Engineer: The target is a copper/zinc superoxide dismutase from Bacillota.

Target sequence: MSDEKVVVNMLNQKGEDSGTATFEEGDGKVKVTVDFHGLPEGEFAMHIHEYGAASPEEEFADAKSHFNPTGVDHGKKSENGPHLGDLPNIEVPASGDFKGVYEIEGLSLKEDAKYSLHNEGNGTALIVHTGADDYISQPTGDAGGRQLGGVIFPAK

Starting minibinder: QTFPERYLELFKNDPDYFKRELENYLNAEIVLFDPNEHEAFFIYDGWRFYMFKEKGEWKVKARRR

Predicted complex (target, then binder):
Amino acid sequence: MSDEKVVVNMLNQKGEDSGTATFEEGDGKVKVTVDFHGLPEGEFAMHIHEYGAASPEEEFADAKSHFNPTGVDHGKKSENGPHLGDLPNIEVPASGDFKGVYEIEGLSLKEDAKYSLHNEGNGTALIVHTGADDYISQPTGDAGGRQLGGVIFPAK
Amino acid sequence: QTFPERYLELFKNDPDYFKRELENYLNAEIVLFDPNEHEAFFIYDGWRFYMFKEKGEWKVKARRR
């Protein structure tokens, strides 16, 4: 079965190159390899968003809300149904460089898949926030603003 | 209240009403409107308004385009 691959170019709020996220699908999983630079030191939420646009001049708000195709409640922690687009927080050291590898089940780069990152033509974007996400005991919405953005699949 | 703080107050207290006001009365361009994630971004009268909650504290940024 052929695999899919997407390289996402990440921009900061000034529109400057801040690295990449590479999405690769195989064996029913999506592997995400991130290689970021130029970040402040800290812990930041990283989420897949439901719209394939990520403009620095709009604070990446054009990526819209979190990608949540299962419709689970954002205000509740759920062991059975977190947002499919919720990735672990990243912890950026003083160097400002961060590398990480993640595997996501239930998502797909293939357009015809049930939970496709093509999102019925709306596309998707990857966003790094200015604060950390507490997805255990609180609503996931207090991660602050948006500091990095990149388009996974552009909105049609 | 000041212009950005009034909009933030509406978003916090009555987001459904605020969304209808943005769409129907102000004719604003809504880019993001997510009260459950405590985040909104809209464009009105040449200004970009970005509202978000960070570490329990609400913030609003208003910037001329």
């Amino acid at each position: 079965m052929s695999d899919e691959k997407v390289v996402v170019n990440m921009l900061n709020q000034k529109g400057e190159d801040s690295g990449t996220a590479t999405f690769e699908e195989g064996d029913g999983k999506v592997k995400v390899t991130v290689d970021f630079h130029g970040l402040p030191e800290g812990e930041f939420a990283m989420h897949i968003h439901e719209y394939g646009a990520a403009s620095p001049e709009e604070e990446f708000a054009d990526a819209k809300s979190h990608f949540n195709p299962t419709g689970v409640d954002h205000g509740k922690k759920s062991e059975n149904g977190p947002h499919l687009g919720d990735l672990p927080n990243i912890e950026v050291p003083a160097s400002g460089d961060f590398k990480g590898v993640y595997e996501i089940e239930g998502l797909s780069l293939k357009e015809d898949a049930k939970y496709s990152l093509h999102n019925e033509g709306n596309g998707t974007a990857l966003i790094v926030h200015t604060g950390a996400d507490d997805y255990i005991s609180q609503p996931t919405g207090d991660a602050g603003g948006r500091q990095l953005g990149g388009v996974i699949f552009p909105a049609k | 209240q000041t212009f950005p703080e009034r909009y933030l107050e509406l978003f916090k207290n009555d987001p459904d009403y605020f969304k209808r006001e943005l769409e129907n009365y102000l004719n604003a361009e809504i880019v993001l409107f997510d009260p459950n994630e405590h985040e909104a971004f809209f464009i009105y009268d040449g200004w970009r308004f970005y509202m978000f909650k960070e570490k329990g504290e609400w913030k609003v940024k208003a910037r001329r385009r």

Analyst: Everything said here about structures and binding comes from computation, not measurement.

Engineer: Does the F41R, Y50M variant hold on to the target more tightly?

Analyst: Seemingly not; its predicted grip loosens drastically. In the starting binder, Phe41 on strand 2 lies against the target's Glu58, Glu59 and Ala61, while Tyr50 on strand 3 meets target Glu59 and Gly145. With both rings replaced, the binder cannot be placed reliably. Their flat surfaces probably suit these loops, but either substitution could be responsible.

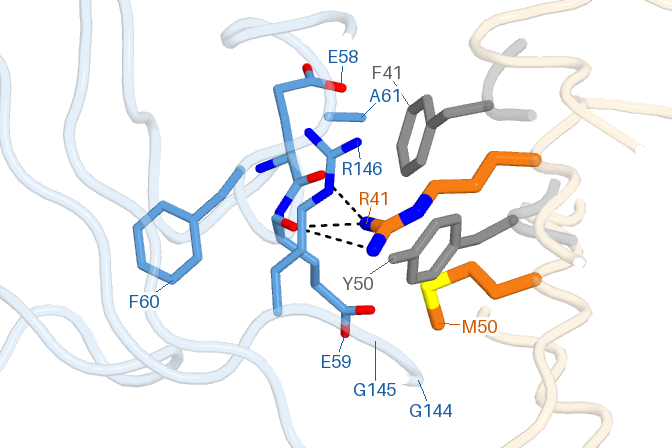
F41R and Y50M near target Glu58, Glu59, Ala61 and Gly145, with old side chains gray, new ones orange and target residues blue. Throughout, dashed lines are the polar contacts of just the one model drawn; only those that persist from model to model count as bonds in the text.

Engineer: Would you classify I43Y as affinity-enhancing, affinity-reducing or neutral?

Analyst: Affinity-enhancing in the predictions, by a large margin, so it becomes the working design. Binder Ile43 on strand 2 has no lasting target contact. Tyrosine rests against target Glu58 and hydrogen-bonds to it, suggesting that a longer, hydroxyl-tipped side chain bridges a gap. The binder also gains a Val31 backbone hydrogen bond to target Lys64 and an Arg48 salt bridge to target Glu59, although its Phe41 leaves Glu59 and its Arg63 releases the target's Glu57 backbone.

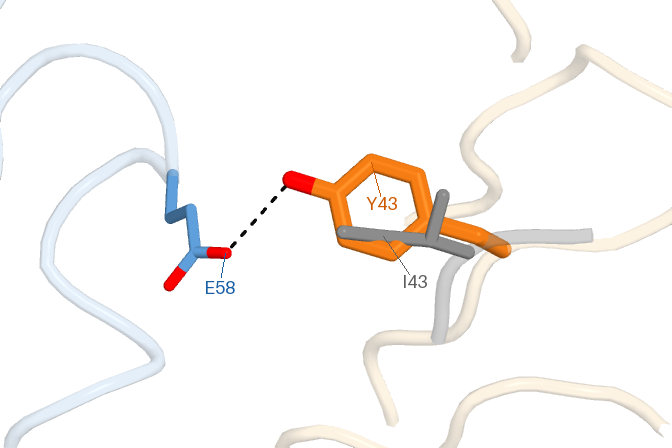
I43Y beside target Glu58.

Engineer: Is E54Q predicted to strengthen or weaken binding?

Analyst: Neither; predicted binding stays about the same, and the working design keeps Glu54. This strand 3 residue hydrogen-bonds to target Thr130 and lies against Gly144. Glutamine preserves that and engages Thr130 further, including its backbone. The negative charge therefore appears dispensable.

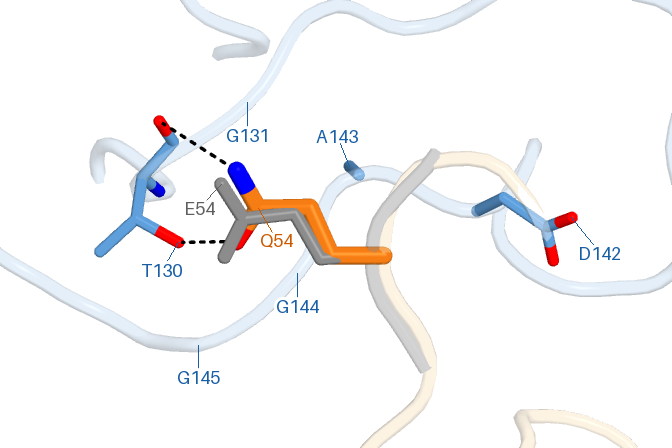
E54Q with target Thr130, Gly144 and neighbouring residues.

Engineer: How do F41V and R48A together affect recognition of the target?

Analyst: Predicted recognition suffers badly. At binder position 41, valine still touches target Ala61 but loses Glu58. On strand 3, Ala48 gives up arginine's salt bridge to target Glu59 and hydrogen bond to the Glu57 backbone. Binder Val31 loses contacts too, and new packing by binder Leu32 and Tyr50 evidently fails to compensate. Both substitutions shorten side chains facing the target's acidic loop, so their effects cannot be separated.

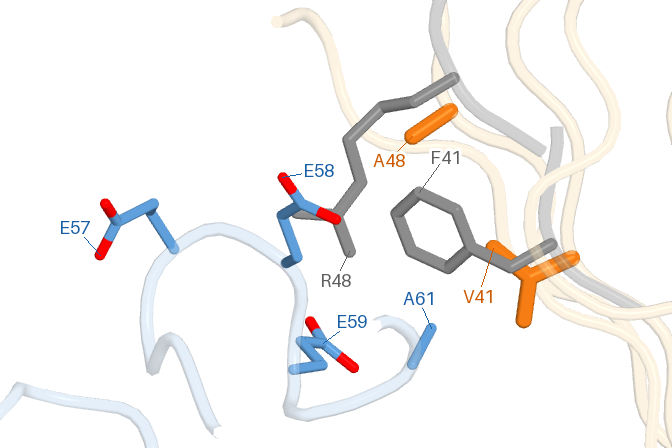
F41V and R48A with target Glu57, Glu58, Glu59 and Ala61.

Engineer: Assume F41R alone were introduced. Is binding predicted to drop?

Analyst: Yes, it is predicted to drop steeply, leaving no trustworthy bound arrangement. Arginine might seem a natural partner for the target's glutamates, but binder Phe41 lies against Glu58 and Ala61. I infer that this spot needs a broad nonpolar face more than a complementary charge.

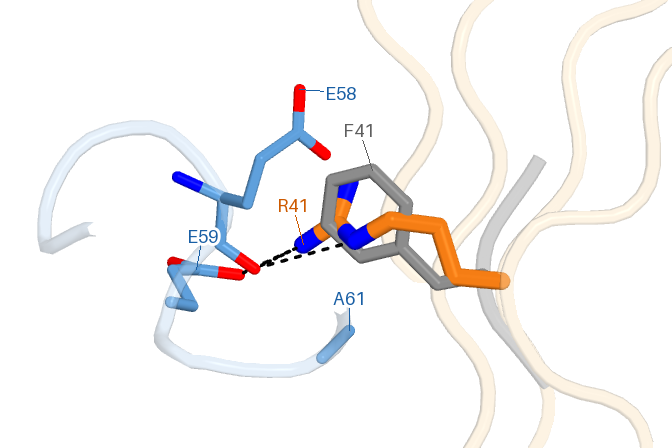
F41R near target Glu58, Glu59 and Ala61.

Engineer: If we swap in E39V and G56Y, does the binder hold on any differently?

Analyst: Yes, it is predicted to lose some hold. Binder Glu39 on strand 2 forms a salt bridge with target Arg146, which uncharged valine only grazes. In a binder loop, Gly56 hydrogen-bonds through its backbone to target Asp142, whereas tyrosine just brushes Asp134 and Asp142. Either lost polar interaction could contribute.

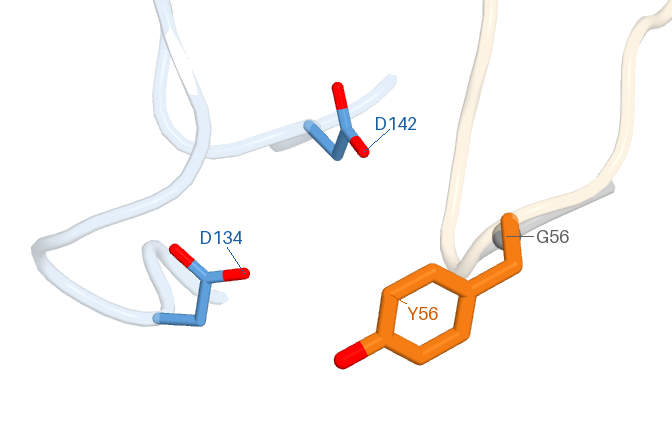
G56Y near target Asp134 and Asp142.

Engineer: Does the E54R, K55H variant grip more tightly?

Analyst: Seemingly not; its modelled grip is much looser. Binder Arg54 still lies against target Thr130 and Gly144, but without the hydrogen bond to Thr130. In the adjoining binder loop, His55 loses lysine's backbone pairing with target Asp142. Even binder Tyr43's hydrogen bond to target Glu58 disappears, suggesting that the pair unsettles the wider interface.

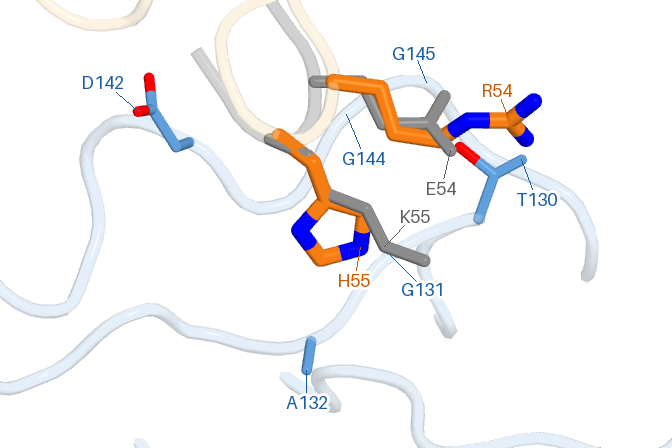
E54R and K55H with target Thr130, Gly131, Ala132, Asp142 and Gly144.

Engineer: How would you classify R6L with G56R?

Analyst: Affinity-enhancing, as computed, and both join the working design. Binder position 6, on helix 1, has no persistent target contact with either side chain. Arg56 gives up glycine's backbone hydrogen bond and only skims target Asp142. A positive charge near that aspartate might help, but the contacts don't explain the gain, and neither substitution can be credited alone.

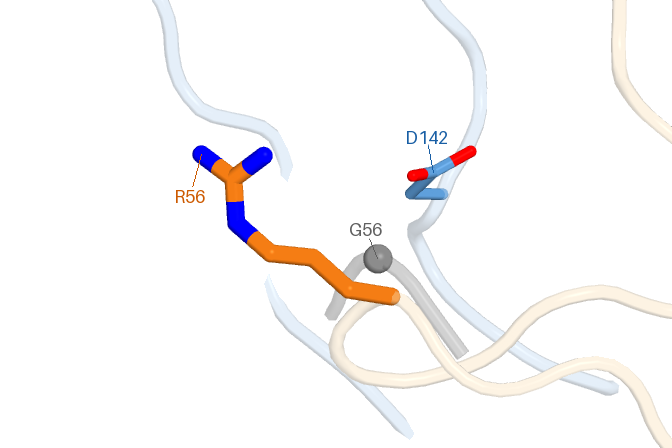
G56R beside target Asp142.

Engineer: Should N36A with Y50P strengthen or weaken binding?

Analyst: It is predicted to weaken it severely, with no dependable placement of the binder. The binder's loop residue Asn36 hardly reaches target Thr140, while its Tyr50 covers target Glu59 and Gly145. Proline removes that ring and lacks the backbone NH used in strand pairing. That makes Y50P the likelier cause, though it is not isolated.

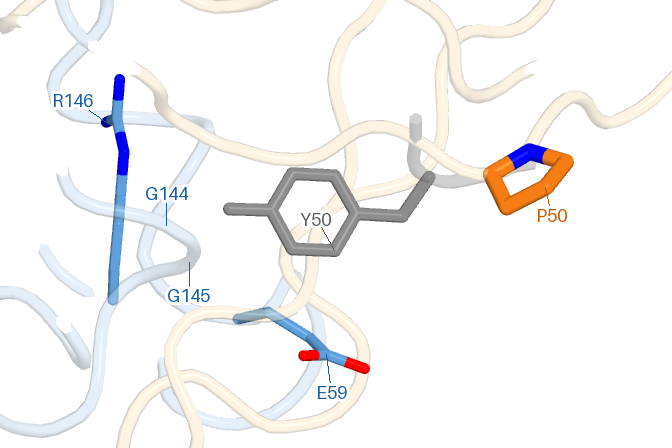
Y50P laid onto the earlier design's pose, near target Glu59, Gly144, Gly145 and Arg146.

Engineer: Can you help me understand what K53M and W58Y do to recognition?

Analyst: Predicted recognition improves, and both are carried forward. On strand 3, binder Met53 keeps lysine's backbone pairing with target Gly144 but stops leaning on Asp142. Binder position 58, on strand 4, makes no regular target contact before or after. Elsewhere, binder Phe41 regains target Glu59, and binder Lys55 makes a backbone hydrogen bond to Asp142. The benefit may be an indirect improvement in fit, from either substitution or both.

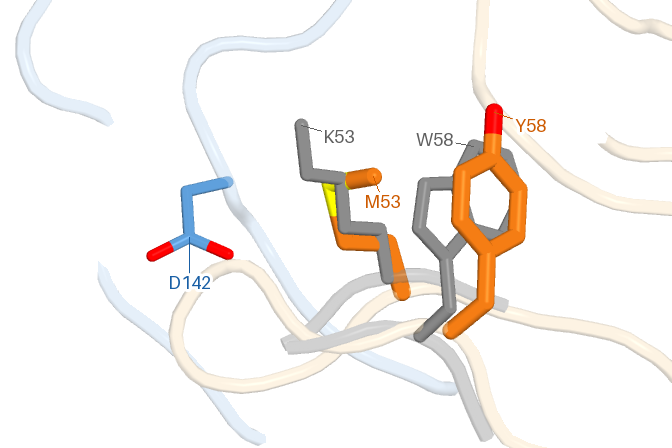
K53M and W58Y, with target Asp142.

Engineer: Suppose we introduce E39K and R48S. Does predicted binding drop?

Analyst: Yes, it is predicted to fall sharply, and no convincing complex emerges. Binder Lys39 replaces the salt-bridge partner of target Arg146 with a like charge. Serine at binder position 48 is probably too short to copy arginine's hydrogen bond to the target's Glu57 backbone. Repulsion and lost reach are both plausible causes.

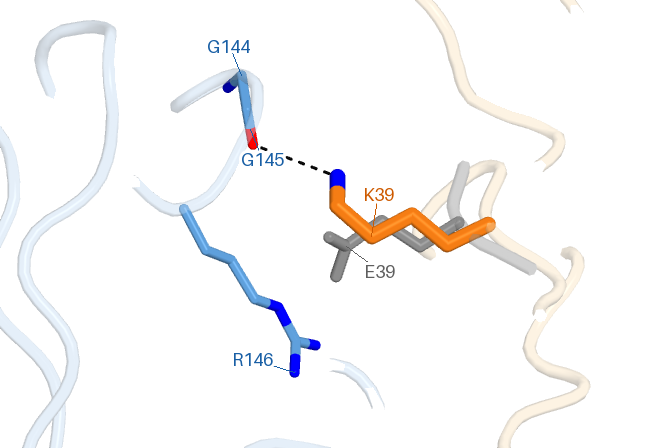
E39K near target Gly144, Gly145 and Arg146.

Engineer: With L32D and N36E swapped in, does the binder hold on differently?

Analyst: Yes, it loses much of its predicted hold, and where it would sit becomes uncertain. Binder Leu32 on strand 1 nestles against target Ala61 and Lys64, and binder Asn36 now rests on target Pro139. Aspartate puts a charge where leucine offered nonpolar surface, and both substitutions add negative charge facing an already acidic site. Either effect may matter.

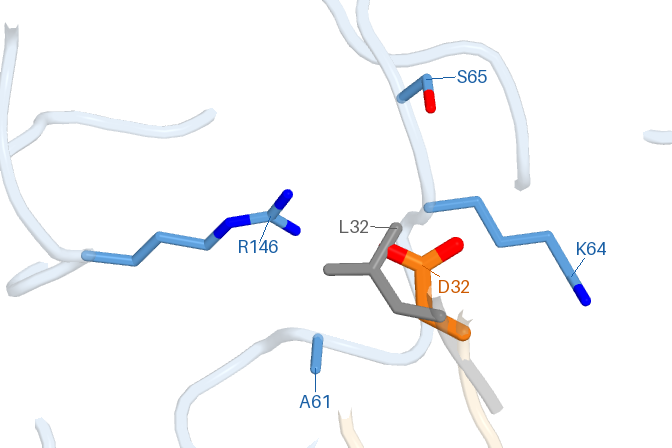
L32D near target Ala61, Lys64, Ser65 and Arg146.

Engineer: Does the L32Y, K61L variant hold the target more tightly?

Analyst: Seemingly not; the predicted grip slackens greatly. Binder Tyr32 keeps the contacts with target Ala61 and Lys64 and adds a hydrogen bond to Ser65. On strand 4, however, binder Leu61 loses lysine's salt bridge to target Glu59. Backbone hydrogen bonds from binder residues 53, 55 and 56 to target Gly144 and Asp142 also vanish. The missing salt bridge is a suspect, but the bulkier tyrosine could also shift the binder.

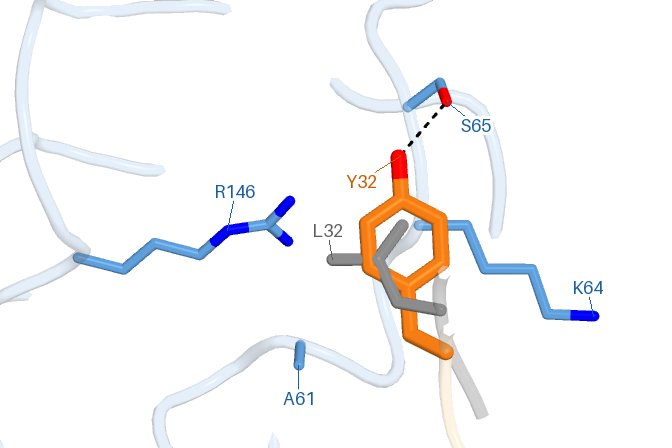
L32Y with target Ala61, Lys64, Ser65 and Arg146.

Engineer: Is E54D affinity-enhancing, affinity-reducing or neutral?

Analyst: Predicted to be neutral, so Glu54 stays. The binder's shorter aspartate only grazes target Thr130 and Gly144, and binder Lys55 loses its backbone bond to target Asp142. The Thr130 hydrogen bond thus seems expendable, and its loss alone is unlikely to explain the E54R, K55H result.

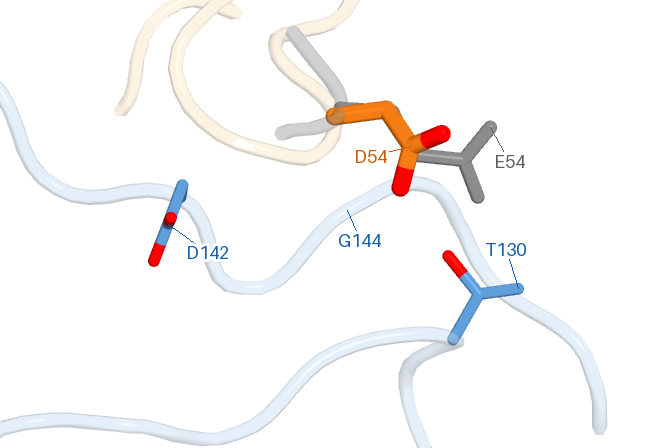
E54D near target Thr130, Asp142 and Gly144.

Engineer: Is F41I with K61E expected to strengthen or weaken binding?

Analyst: It is expected to weaken it greatly, and the binder finds no reliable position. Binder Ile41 is nonpolar but lacks the flat ring that spans target Glu58, Glu59 and Ala61. Binder Glu61 replaces the salt bridge to target Glu59 with likely repulsion. The pairing leaves isoleucine's own effect unresolved.

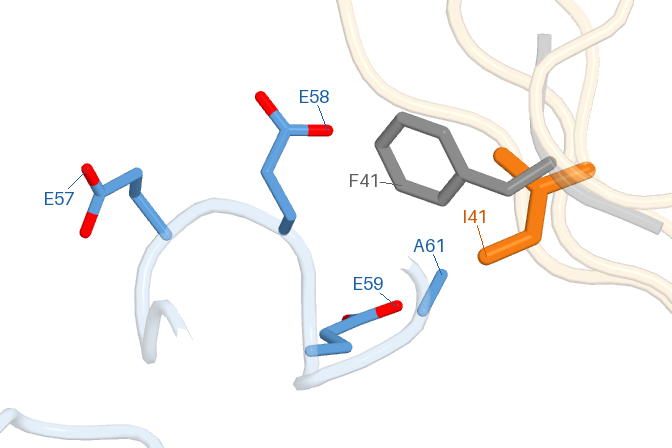
F41I near target Glu57, Glu58, Glu59 and Ala61.

Engineer: What does F41H do to recognition?

Analyst: Recognition suffers heavily in the predictions, with no credible bound structure. Histidine keeps an aromatic ring at binder position 41, but a smaller, more polar one. Covering target Glu58, Glu59 and Ala61 appears to take phenylalanine's size and hydrophobicity as well as its flatness.

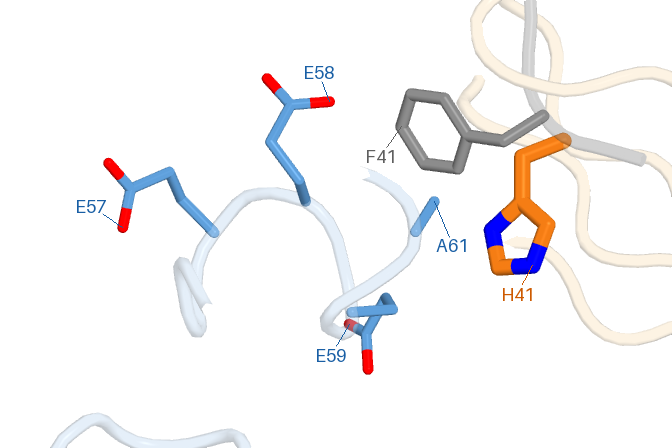
F41H near target Glu57, Glu58, Glu59 and Ala61.

Engineer: Which design comes out best overall?

Analyst: The one carrying R6L, I43Y, K53M, G56R and W58Y. It is predicted to bind far better than the starting design, with a confidently modelled interface.

Its sequence is: QTFPELYLELFKNDPDYFKRELENYLNAEIVLFDPNEHEAFFYYDGWRFYMFMEKREYKVKARRR

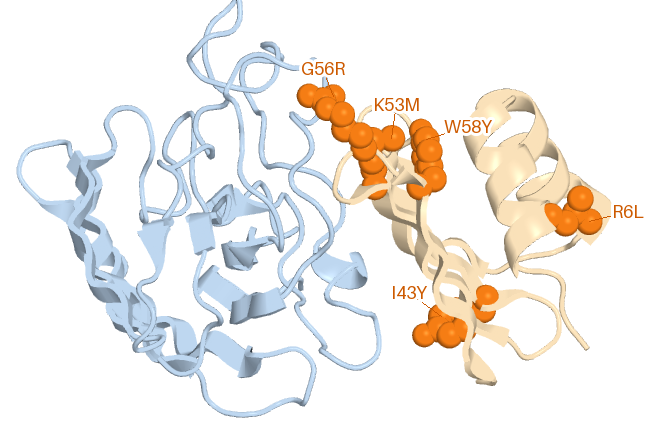
The whole final complex, with the target pale blue, the binder pale orange and side chains that differ from the start as orange spheres.

Engineer: So what does this target want from a binder?

Analyst: The predictions favor a sheet that presents aromatic side chains to the target's acidic loop. Binder Phe41 has the strongest case for being kept, and Tyr43, hydrogen-bonding to target Glu58, gives the clearest gain.

Evidence from paired substitutions also favors binder Tyr50 against target Glu59 and Gly145, and nonpolar Leu32 against target Ala61 and Lys64. With the same caveat, it favors long, positive Arg48 and Lys61 facing target Glu57 and Glu59, and negative Glu39 opposite target Arg146. Binder residues 53, 55 and 56 supply backbone hydrogen bonds to target Gly144 and Asp142, while position 54 accepts glutamate, glutamine or aspartate.

The predictions argue against polar or charged residues at binder position 41 and, less directly, against shortening Arg48, reversing salt-bridge charges, putting a charge at position 32 or placing proline at position 50.